An exposed loop that mixes aromatic rings with acidic side chains poses a double problem: a binder must cover the rings while leaving the carboxylates access to water or polar partners. The KTSC domain-containing protein from Aeromonas presents such a loop beside a set of strands, and the binder here is an antibody Fv.

Target sequence: MTTENHIEEQGECLCTLAPAGTAGLEGYVEGEKYQYQRMSHDKHGKPYYRMFPSDEWPDYYETCGVSDFNRHFKAVDKESKA

Starting design: VH: QVQLVQSGAEVKKPGSSVKVSCKASGGTFDQFGISWVRQAPGQGLEWMGWINMKNGKTNYAQKFQGRVIITADESSNTAYMELNSLKSEDTAVYYCAKMVQELIDPDDTYYTALTYIWGQGTMVTVSS VL: DIVLTQTPLSLPVSLGDQASISCRSSQSVLSGKGFIFHHWYLQKPGQSPKLLIYKASNRASGVPDRFSGSGSGTDFTLKISRVEAEDLGVYFCSQITDSFPETFGAGTKLELK

Folding the sequences together gives this model.
């Protein structure tokens, strides 16, 4: 891949099923909302997600694959609000 | 590799202002935050505030609200911290720091390696 | 502000000893969304602080596995299984919760007997 990695989609998602350690994600609460970014590709050319668990530590994110995101979260606002 | 280089030491009188610069080299597309933390001689660390270098949004510690102004110049990749109405208790080393996360992607595990890169510190001495 | 109280303030050791440092917070450091943002730093003389442990128990990049962190709620512990000379310095705990600002403990000086 010669194209730079970039944010394809971002916004707010709902945790629909707590990951409970799956894919290294812990502490996410079913029914809570979180900021997320969908990234265009990893080093293997696959899209992936960044999950932002804290408004107080806004640069900190955790990552997961598309399958794990779809299993545990649902996008509810796909654009940044002004 | 990310590096943060700060401006040199300053000696100031009470009531004046200081502006410390923090130039980032090797900044990343997706991590724009710069934090400012100070340390008085022989004492611990005190968080002052944070800026997003790309959009200029800031968060300040309540203790410094109204006295601190953190700004950024995206074109030079430089953040600034200005502290006004200096008092002797503002004598400290002032640090900028940047969180760095790198994706470690063996077999789709999507773990990140995390650390902080700190500037070298800027001593600000406030004395009459 | 959340106050972090470290004990001991000074910890004399011999090389090869196990060391343990305590950090107690004035209130729970569990964020409103259920995350614990408690961290440990080491500052060597004349140097900037370096992150050792984030989120109570995760080692930062390049930190050897002799360092471990644990704790929940208000009580947190940093352990060093076998102290080496490069481990000497001042250790700070910190927290980031749903209350600004980030706050730090006063430090624990790890020093040779």
């Amino acid at each position: 891949m010669t194209t730079e990695n970039h944010i394809e989609e971002q916004g707010e998602c709902l945790c629909t099923l707590a990951p409970a350690g799956t894919a290294g994600l812990e502490g996410y609460v079913e029914g809570e909302k979180y900021q997320y970014q969908r990234m265009s590709h990893d080093k293997h050319g696959k899209p992936y997600y960044r999950m932002f668990p804290s408004d107080e530590w806004p640069d900190y994110y955790e990552t997961c694959g598309v399958s794990d995101f779809n299993r545990h979260f649902k996008a509810v606002d796909k654009e940044s609000k002004a | 590799q990310v590096q943060l280089v700060q401006s040199g030491a300053e000696v100031k009188k009470p009531g004046s202002s200081v502006k410390v610069s923090c130039k980032a080299s090797g900044g990343t597309f997706d991590q724009f935050g710069i934090s400012w933390v100070r340390q008085a001689p022989g004492q611990g660390l005190e968080w002052m505030g944070w800026i997003n270098m790309k959009n200029g949004k800031t968060n300040y510690a309540q203790k410094f609200q109204g006295r601190v102004i953190i700004t950024a110049d995206e074109s030079s990749n430089t953040a600034y911290m200005e502290l006004n109405s200096l008092k002797s208790e503002d004598t400290a080393v002032y640090y900028c720091a940047k969180m760095v996360q790198e994706l470690i992607d063996p077999d789709d595990t999507y773990y990140t390696a995390l650390t902080y890169i700190w500037g070298q510190g800027t001593m600000v001495t406030v004395s009459s | 502000d959340i106050v972090l109280t470290q004990t001991p303030l000074s910890l004399p050791v011999s090389l090869g000893d196990q060391a343990s440092i305590s950090c107690r917070s004035s209130q729970s450091v569990l964020s409103g969304k259920g995350f614990i943002f408690h961290h440990w730093y080491l500052q060597k003389p004349g140097q900037s602080p370096k992150l050792l442990i984030y989120k109570a128990s995760n080692r930062a990049s390049g930190v050897p596995d002799r360092f471990s962190g644990s704790g929940s709620g208000t009580d947190f512990t940093l352990k060093i299984s076998r102290v080496e000379a490069e481990d000497l310095g001042v250790y700070f705990c910190s927290q980031i919760t749903d209350s600004f600002p980030e706050t730090f403990g006063a430090g624990t000086k790890l020093e040779l007997k």

All structures and binding effects described here come from computation, not experiment. Binder residues are marked HC (heavy chain) or LC (light chain), and unmarked residues belong to the target. Numbering is sequential along each chain and follows no antibody scheme.

## Round 1: HC 29 and 33

HC Phe29→Arg + HC Gly33→Leu, in CDR-H1, leaves the prediction about level. The leucine keeps glycine's backbone hydrogen bond to Asp59 and adds packing against Pro58 and Asp59. The arginine finds no lasting partner, and LC Lys55 loses its hydrogen bond to Tyr60, so gain and loss may cancel. The start remains the working design.

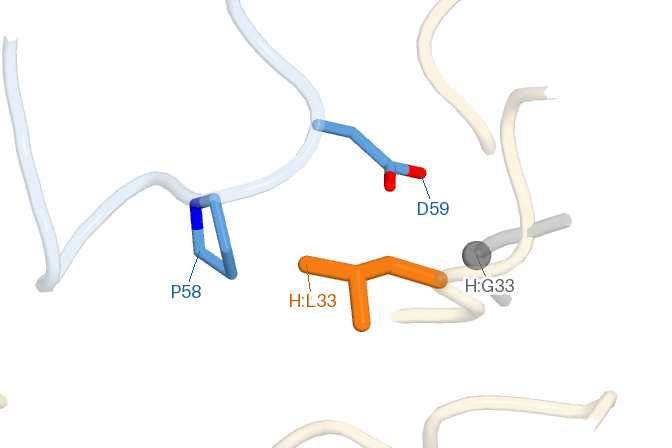
HC Gly33→Leu beside Pro58 and Asp59, with the old side chain gray, the new one orange and target residues blue. These views use one predicted model apiece and draw its polar contacts as dashes; some don't hold up in repeat predictions, and the text doesn't count them.

## Round 2: HC 108 and LC 96

HC Asp108→Tyr + LC Ile96→Met scores about the same and is not kept. CDR-H3 gives up a salt bridge to Lys46, while the methionine in CDR-L3 holds Trp57 but leaves Glu56. Other contacts around Trp57 are exchanged without net benefit.

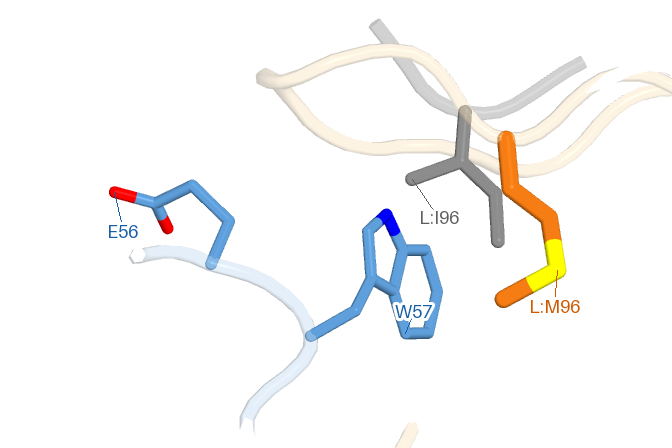
LC Ile96→Met beside Glu56 and Trp57.

## Round 3: HC 114 and LC 35

HC Leu114→Val + LC Phe35→Val gives a poorer predicted binder. The original CDR-H3 leucine rests on Tyr60, and the CDR-L1 ring covers Gly27, Tyr28, Tyr34 and Pro53. Valine may be too short at either site, but the variant cannot be placed reliably enough to tell.

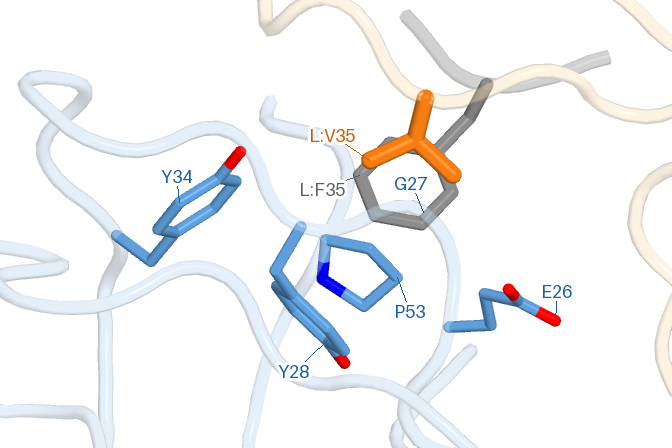
LC Phe35→Val with Gly27, Tyr28, Tyr34 and Pro53.

## Round 4: HC 103 and LC 39

HC Leu103→Pro + LC His39→Phe comes out ahead in the prediction and becomes the working design. The old leucine touches Tyr48 and Thr63, and the histidine Trp57, yet neither replacement makes a persistent contact in this model. The contacts do not explain the gain; proline may help by stiffening CDR-H3.

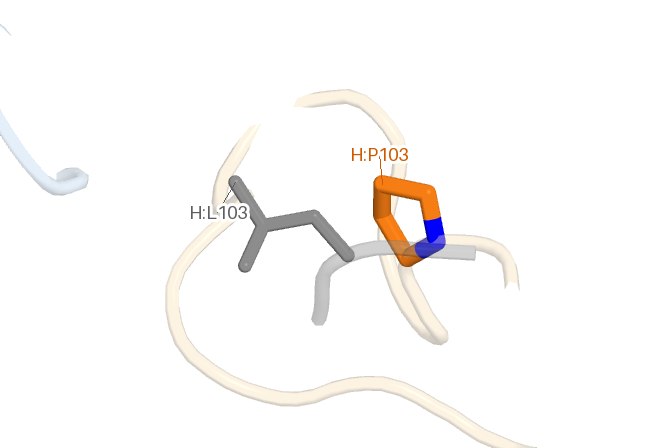
HC Leu103→Pro, with the old binder overlaid on the new pose and no target residue near enough to draw.

## Round 5: HC 31, LC 35 and 37

HC Gln31→Ser + LC Phe35→Leu + LC Phe37→Leu is inferior by the score. The serine adds a hydrogen bond to Asp59, and LC Leu35 reaches Gly27 as well as Pro53. However, LC Leu37 keeps only Tyr60, losing Ser54 and Trp57, and HC Tyr110 loses its backbone bond to Thr63. These losses may outweigh the gains.

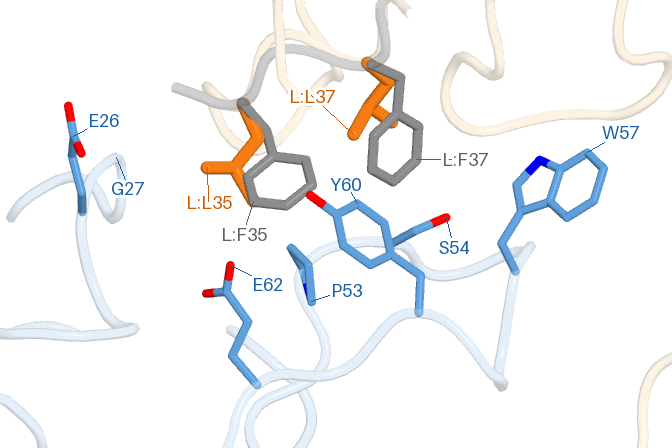
LC Phe35→Leu + LC Phe37→Leu near Gly27, Pro53, Ser54, Trp57 and Tyr60.

## Round 6: LC 54 and 98

With LC Tyr54→Ile + LC Asp98→Ser, the modelled interface deteriorates. Serine settles against Glu56, but isoleucine does not replace the framework tyrosine's contact with Tyr60. The binder shifts, parting HC Trp50 from Pro58, which suggests that the ring helps to seat it.

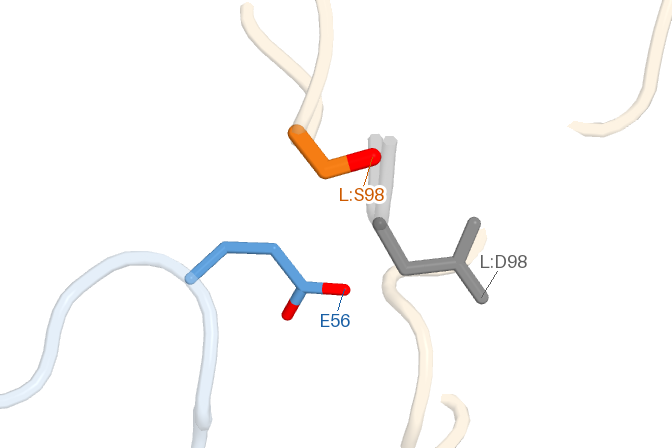
LC Asp98→Ser beside Glu56.

## Round 7: HC 32 and 116

HC Phe32→Arg + HC Tyr116→Leu roughly ties in the prediction and is set aside. The arginine, a versatile hydrogen-bond donor, engages Tyr61 and the Asp59 backbone. The leucine loses tyrosine's packing on Trp57, possibly offsetting that gain.

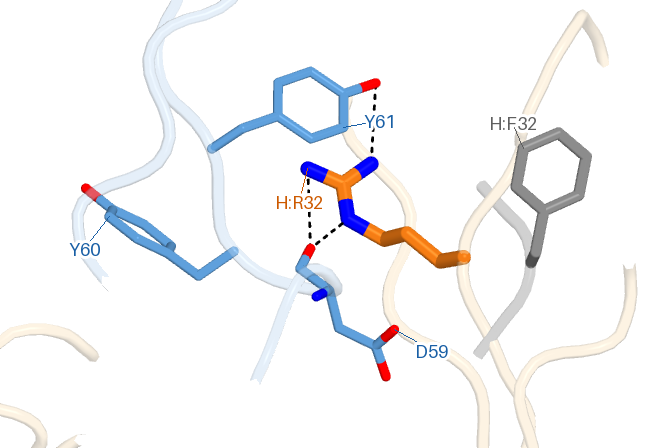
HC Phe32→Arg near Asp59, Tyr60 and Tyr61, with the old binder overlaid on the new pose.

## Round 8: HC 32 and 35

HC Phe32→Met + HC Ser35→Gly comes out behind in the prediction. Methionine preserves the backbone bond to Asp59, and HC position 35 has no stable target contact either way. LC Ile96 slips off Trp57, so the cost may be indirect, perhaps through a looser CDR-H1.

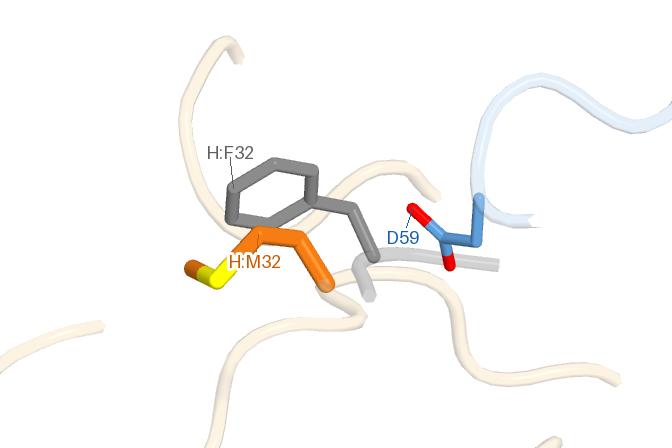
HC Phe32→Met beside Asp59.

## Round 9: HC 33, 107 and 110

HC Gly33→Lys + HC Asp107→Ser + HC Tyr110→Ser makes a poorer predicted binder. In CDR-H3, HC Ser110 keeps the backbone bond to Thr63 but lacks the ring that lies across Tyr48, Thr63 and Cys64. The lysine loses glycine's bond to Asp59, HC position 107 stays peripheral, and the binder moves. Either loss could contribute.

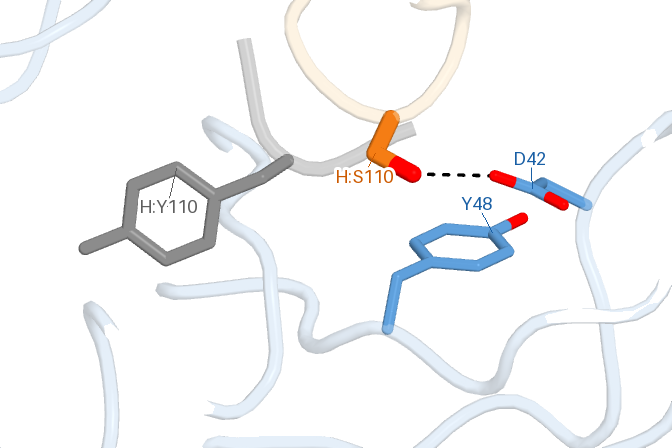
HC Tyr110→Ser near Asp42 and Tyr48, with the old binder overlaid on the new pose.

## Round 10: LC 97 and 100

LC Thr97→Ser + LC Phe100→Tyr is superior by the score, and both CDR-L3 edits are carried forward. The serine only grazes Glu56, the tyrosine lies against it as phenylalanine does, and LC Phe35 gains Glu26. A hydroxyl may suit these acidic surroundings, although no new hydrogen bond appears.

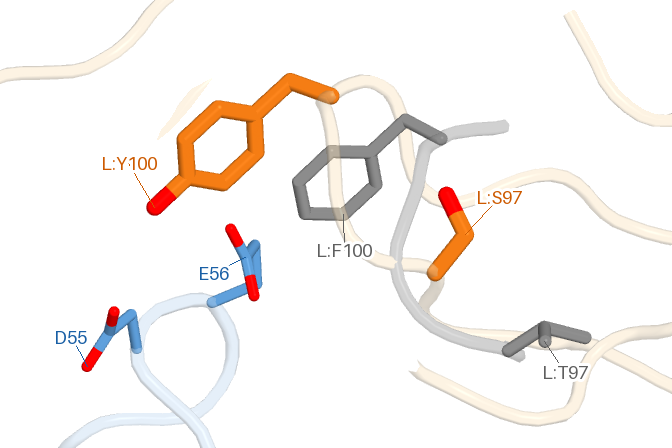
LC Thr97→Ser + LC Phe100→Tyr beside Asp55 and Glu56.

## Round 11: HC 110, LC 55 and 98

HC Tyr110→Arg + LC Lys55→His + LC Asp98→Leu falls far behind in the prediction. Arginine makes backbone bonds to Thr63 and Cys64 but forfeits the ring's packing, and histidine in CDR-L2 loses the salt bridge to Glu62. Leucine removes a negative charge near Glu56, but any relief appears too small, and the binder repositions.

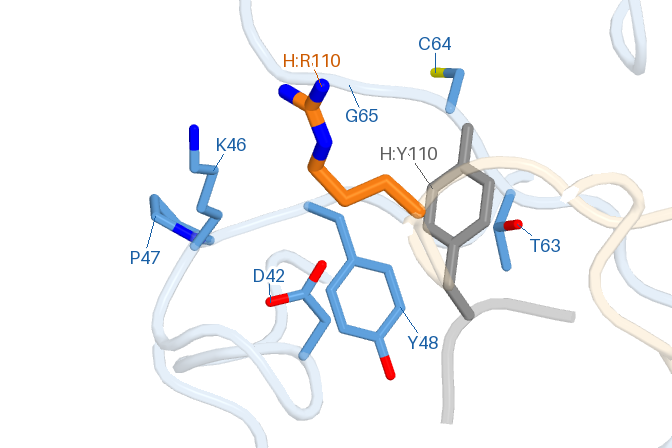
HC Tyr110→Arg near Tyr48, Thr63 and Cys64.

## Round 12: HC 109, LC 35 and 39

With HC Thr109→Ser + LC Phe35→Leu + LC Phe39→His, the modelled interface deteriorates. Serine loses threonine's hydrogen bonds to Asn5 and Tyr48, perhaps because the methyl group helps orient the hydroxyl. Leucine keeps Gly27 and Pro53 but uncovers Glu26, Tyr28 and Tyr34. Either ring at LC position 39 touches Trp57 in these models.

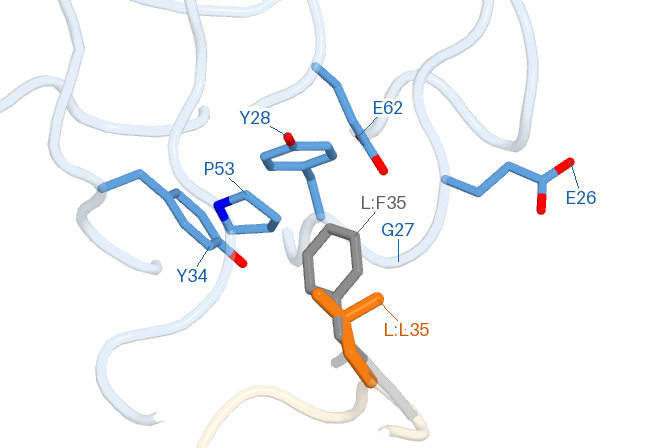
LC Phe35→Leu with Glu26, Gly27, Tyr28, Tyr34 and Pro53.

## Round 13: LC 31 and 35

LC Ser31→Pro + LC Phe35→Leu is far inferior by the score. Neither serine nor proline engages the target, and the leucine reaches only Pro53 and Ser54. HC Leu114 loses its packing on Trp57 and HC Tyr116 its hydrogen bond there, suggesting that changes in CDR-L1 spread across the interface.

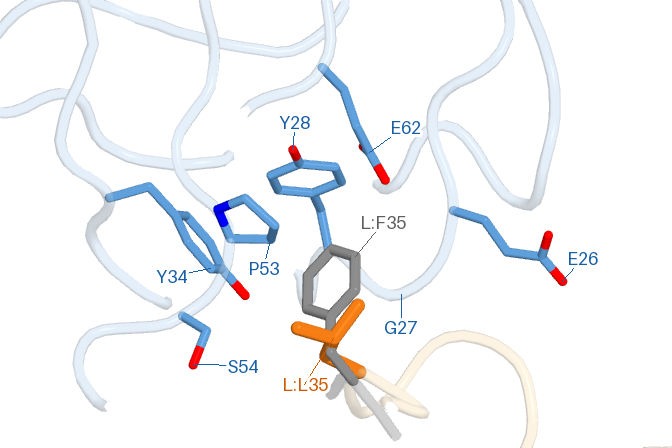
LC Phe35→Leu with Gly27, Tyr34, Pro53 and Ser54.

## Round 14: LC 31, 35 and 37

LC Ser31→Pro + LC Phe35→Leu + LC Phe37→Leu gives a better predicted binder, which becomes the working design. LC Leu35 now spans Glu26, Gly27, Pro53 and Tyr60, while LC Leu37 touches only Trp57. LC Lys33 releases Tyr34, but LC Lys55 gains packing on Trp57 and a hydrogen bond to Tyr60.

Only LC Phe37→Leu separates this variant from round 13, so it makes the difference here, perhaps by giving its neighbours room. The benefit depends on context, since the same leucine pair scores worse in round 5, without this proline and amid other differences.

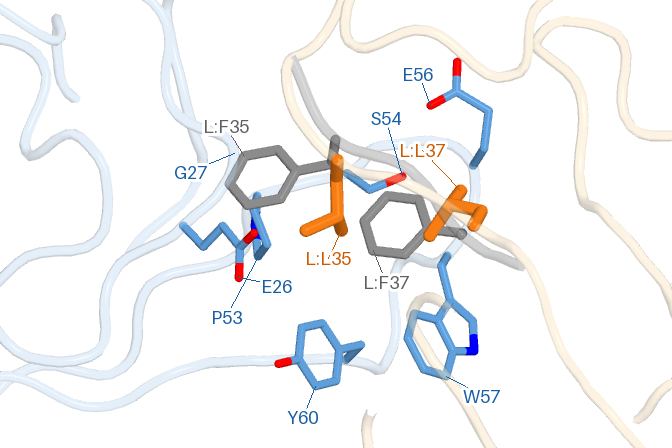
LC Phe35→Leu + LC Phe37→Leu near Glu26, Gly27, Pro53, Trp57 and Tyr60.

## Round 15: LC 54 and 98

Under LC Tyr54→Thr + LC Asp98→Trp, the modelled interface deteriorates sharply. Tryptophan leans on Glu56, but threonine loses the tyrosine's contact with Trp57. The binder shifts and breaks the salt bridge between HC Asp30 and Arg50. As in round 6, the effects of these positions cannot be separated.

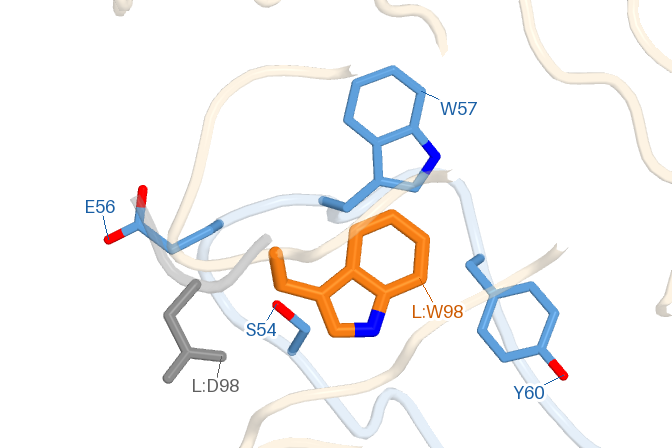
LC Asp98→Trp near Ser54, Glu56 and Trp57, with the old binder overlaid on the new pose.

## Round 16: HC 32 and 110, LC 35

HC Phe32→Arg + HC Tyr110→Phe + LC Leu35→Ser yields a much poorer predicted binder. The HC replacements preserve their positions' contacts, whereas serine loses all of leucine's. The pose changes and contacts with Trp57 fall away. Lost hydrophobic bulk in CDR-L1 is a plausible cause, though it is not isolated.

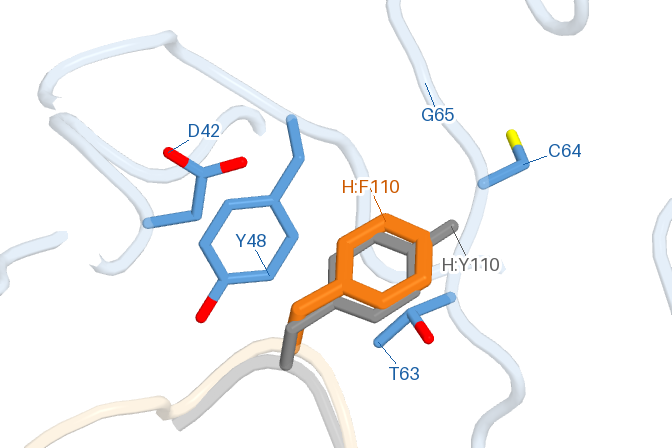
HC Tyr110→Phe beside Tyr48, Thr63 and Cys64.

## Round 17: HC 112 and LC 39

HC Thr112→Val + LC Phe39→Tyr comes out far behind in the prediction. Valine keeps threonine's contact with Tyr61, but the tyrosine leaves Trp57, perhaps for lack of room for its hydroxyl. As the binder moves, HC Asp108 loses its salt bridge to Lys43 and HC Thr109 its bonds to Asn5 and Tyr48.

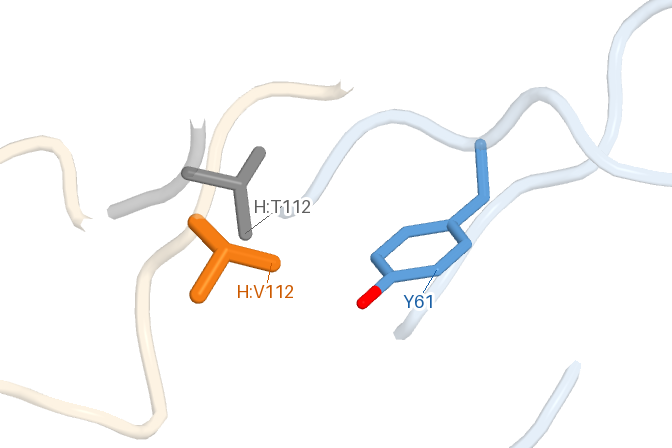
HC Thr112→Val beside Tyr61.

## Round 18: HC 110, LC 37 and 97

HC Tyr110→Phe + LC Leu37→Asn + LC Ser97→Asp is inferior by the score. Phenylalanine holds Thr63 but loses Tyr48 and Cys64, and the polar asparagine merely brushes Trp57, where leucine packs. The aspartate brings a like charge toward Glu56, although that contact is faint.

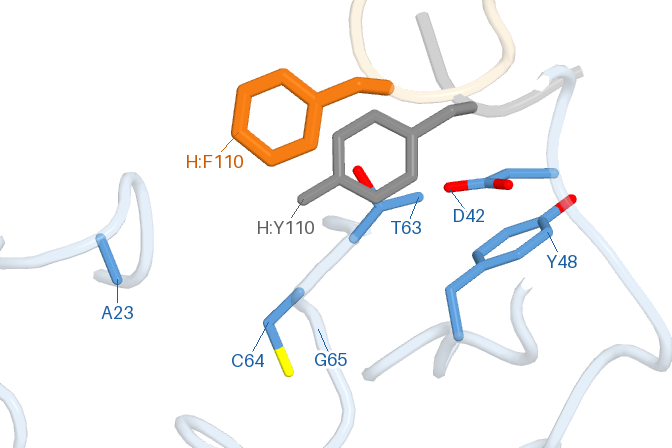
HC Tyr110→Phe with Tyr48, Thr63 and Cys64.

## The resulting design

The best design is that of round 14, far superior to the start by the score, with a modelled interface of moderate confidence. It carries HC Leu103→Pro + LC Ser31→Pro + LC Phe35→Leu + LC Phe37→Leu + LC His39→Phe + LC Thr97→Ser + LC Phe100→Tyr.

Final sequence: VH: QVQLVQSGAEVKKPGSSVKVSCKASGGTFDQFGISWVRQAPGQGLEWMGWINMKNGKTNYAQKFQGRVIITADESSNTAYMELNSLKSEDTAVYYCAKMVQEPIDPDDTYYTALTYIWGQGTMVTVSS VL: DIVLTQTPLSLPVSLGDQASISCRSSQSVLPGKGLILHFWYLQKPGQSPKLLIYKASNRASGVPDRFSGSGSGTDFTLKISRVEAEDLGVYFCSQISDSYPETFGAGTKLELK

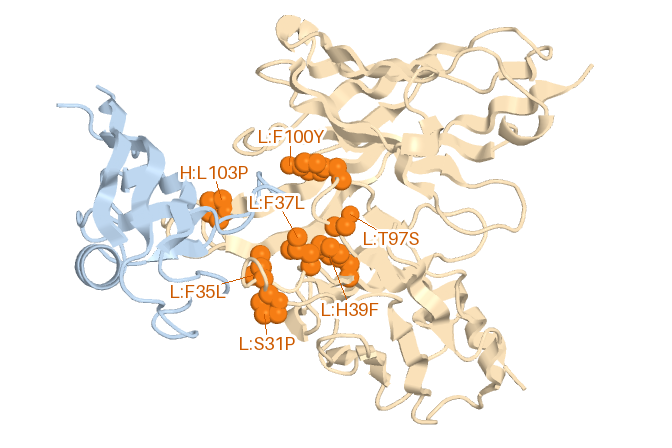
The final complex, with the target pale blue, the binder pale orange and side chains that differ from the start as orange spheres.

The predictions favor a largely hydrophobic enclosure for Trp57 and Tyr60. Its aliphatic walls are HC Met99, HC Leu114, LC Leu35, LC Leu37 and LC Ile96, with rings from HC Tyr116, LC Phe39 and LC Tyr54. Along the strands, they favor HC Tyr110 across Tyr48, Thr63 and Cys64, beside the hydrogen-bonding HC Thr109. Polar partners meet the surrounding charges: the CDR-H1 backbone for Asp59, LC Lys55 for Glu62, HC Asp30 for Arg50 and HC Asp108 for Lys43.

They disfavor variants with valine or serine at LC 35, asparagine at LC 37 or tyrosine at LC 39, and those replacing HC Tyr110, LC Tyr54 or even LC Asp98, despite its nearness to Glu56. Each warning rests on combined edits, and CDR-L1 shows why neighbouring side chains are best chosen together.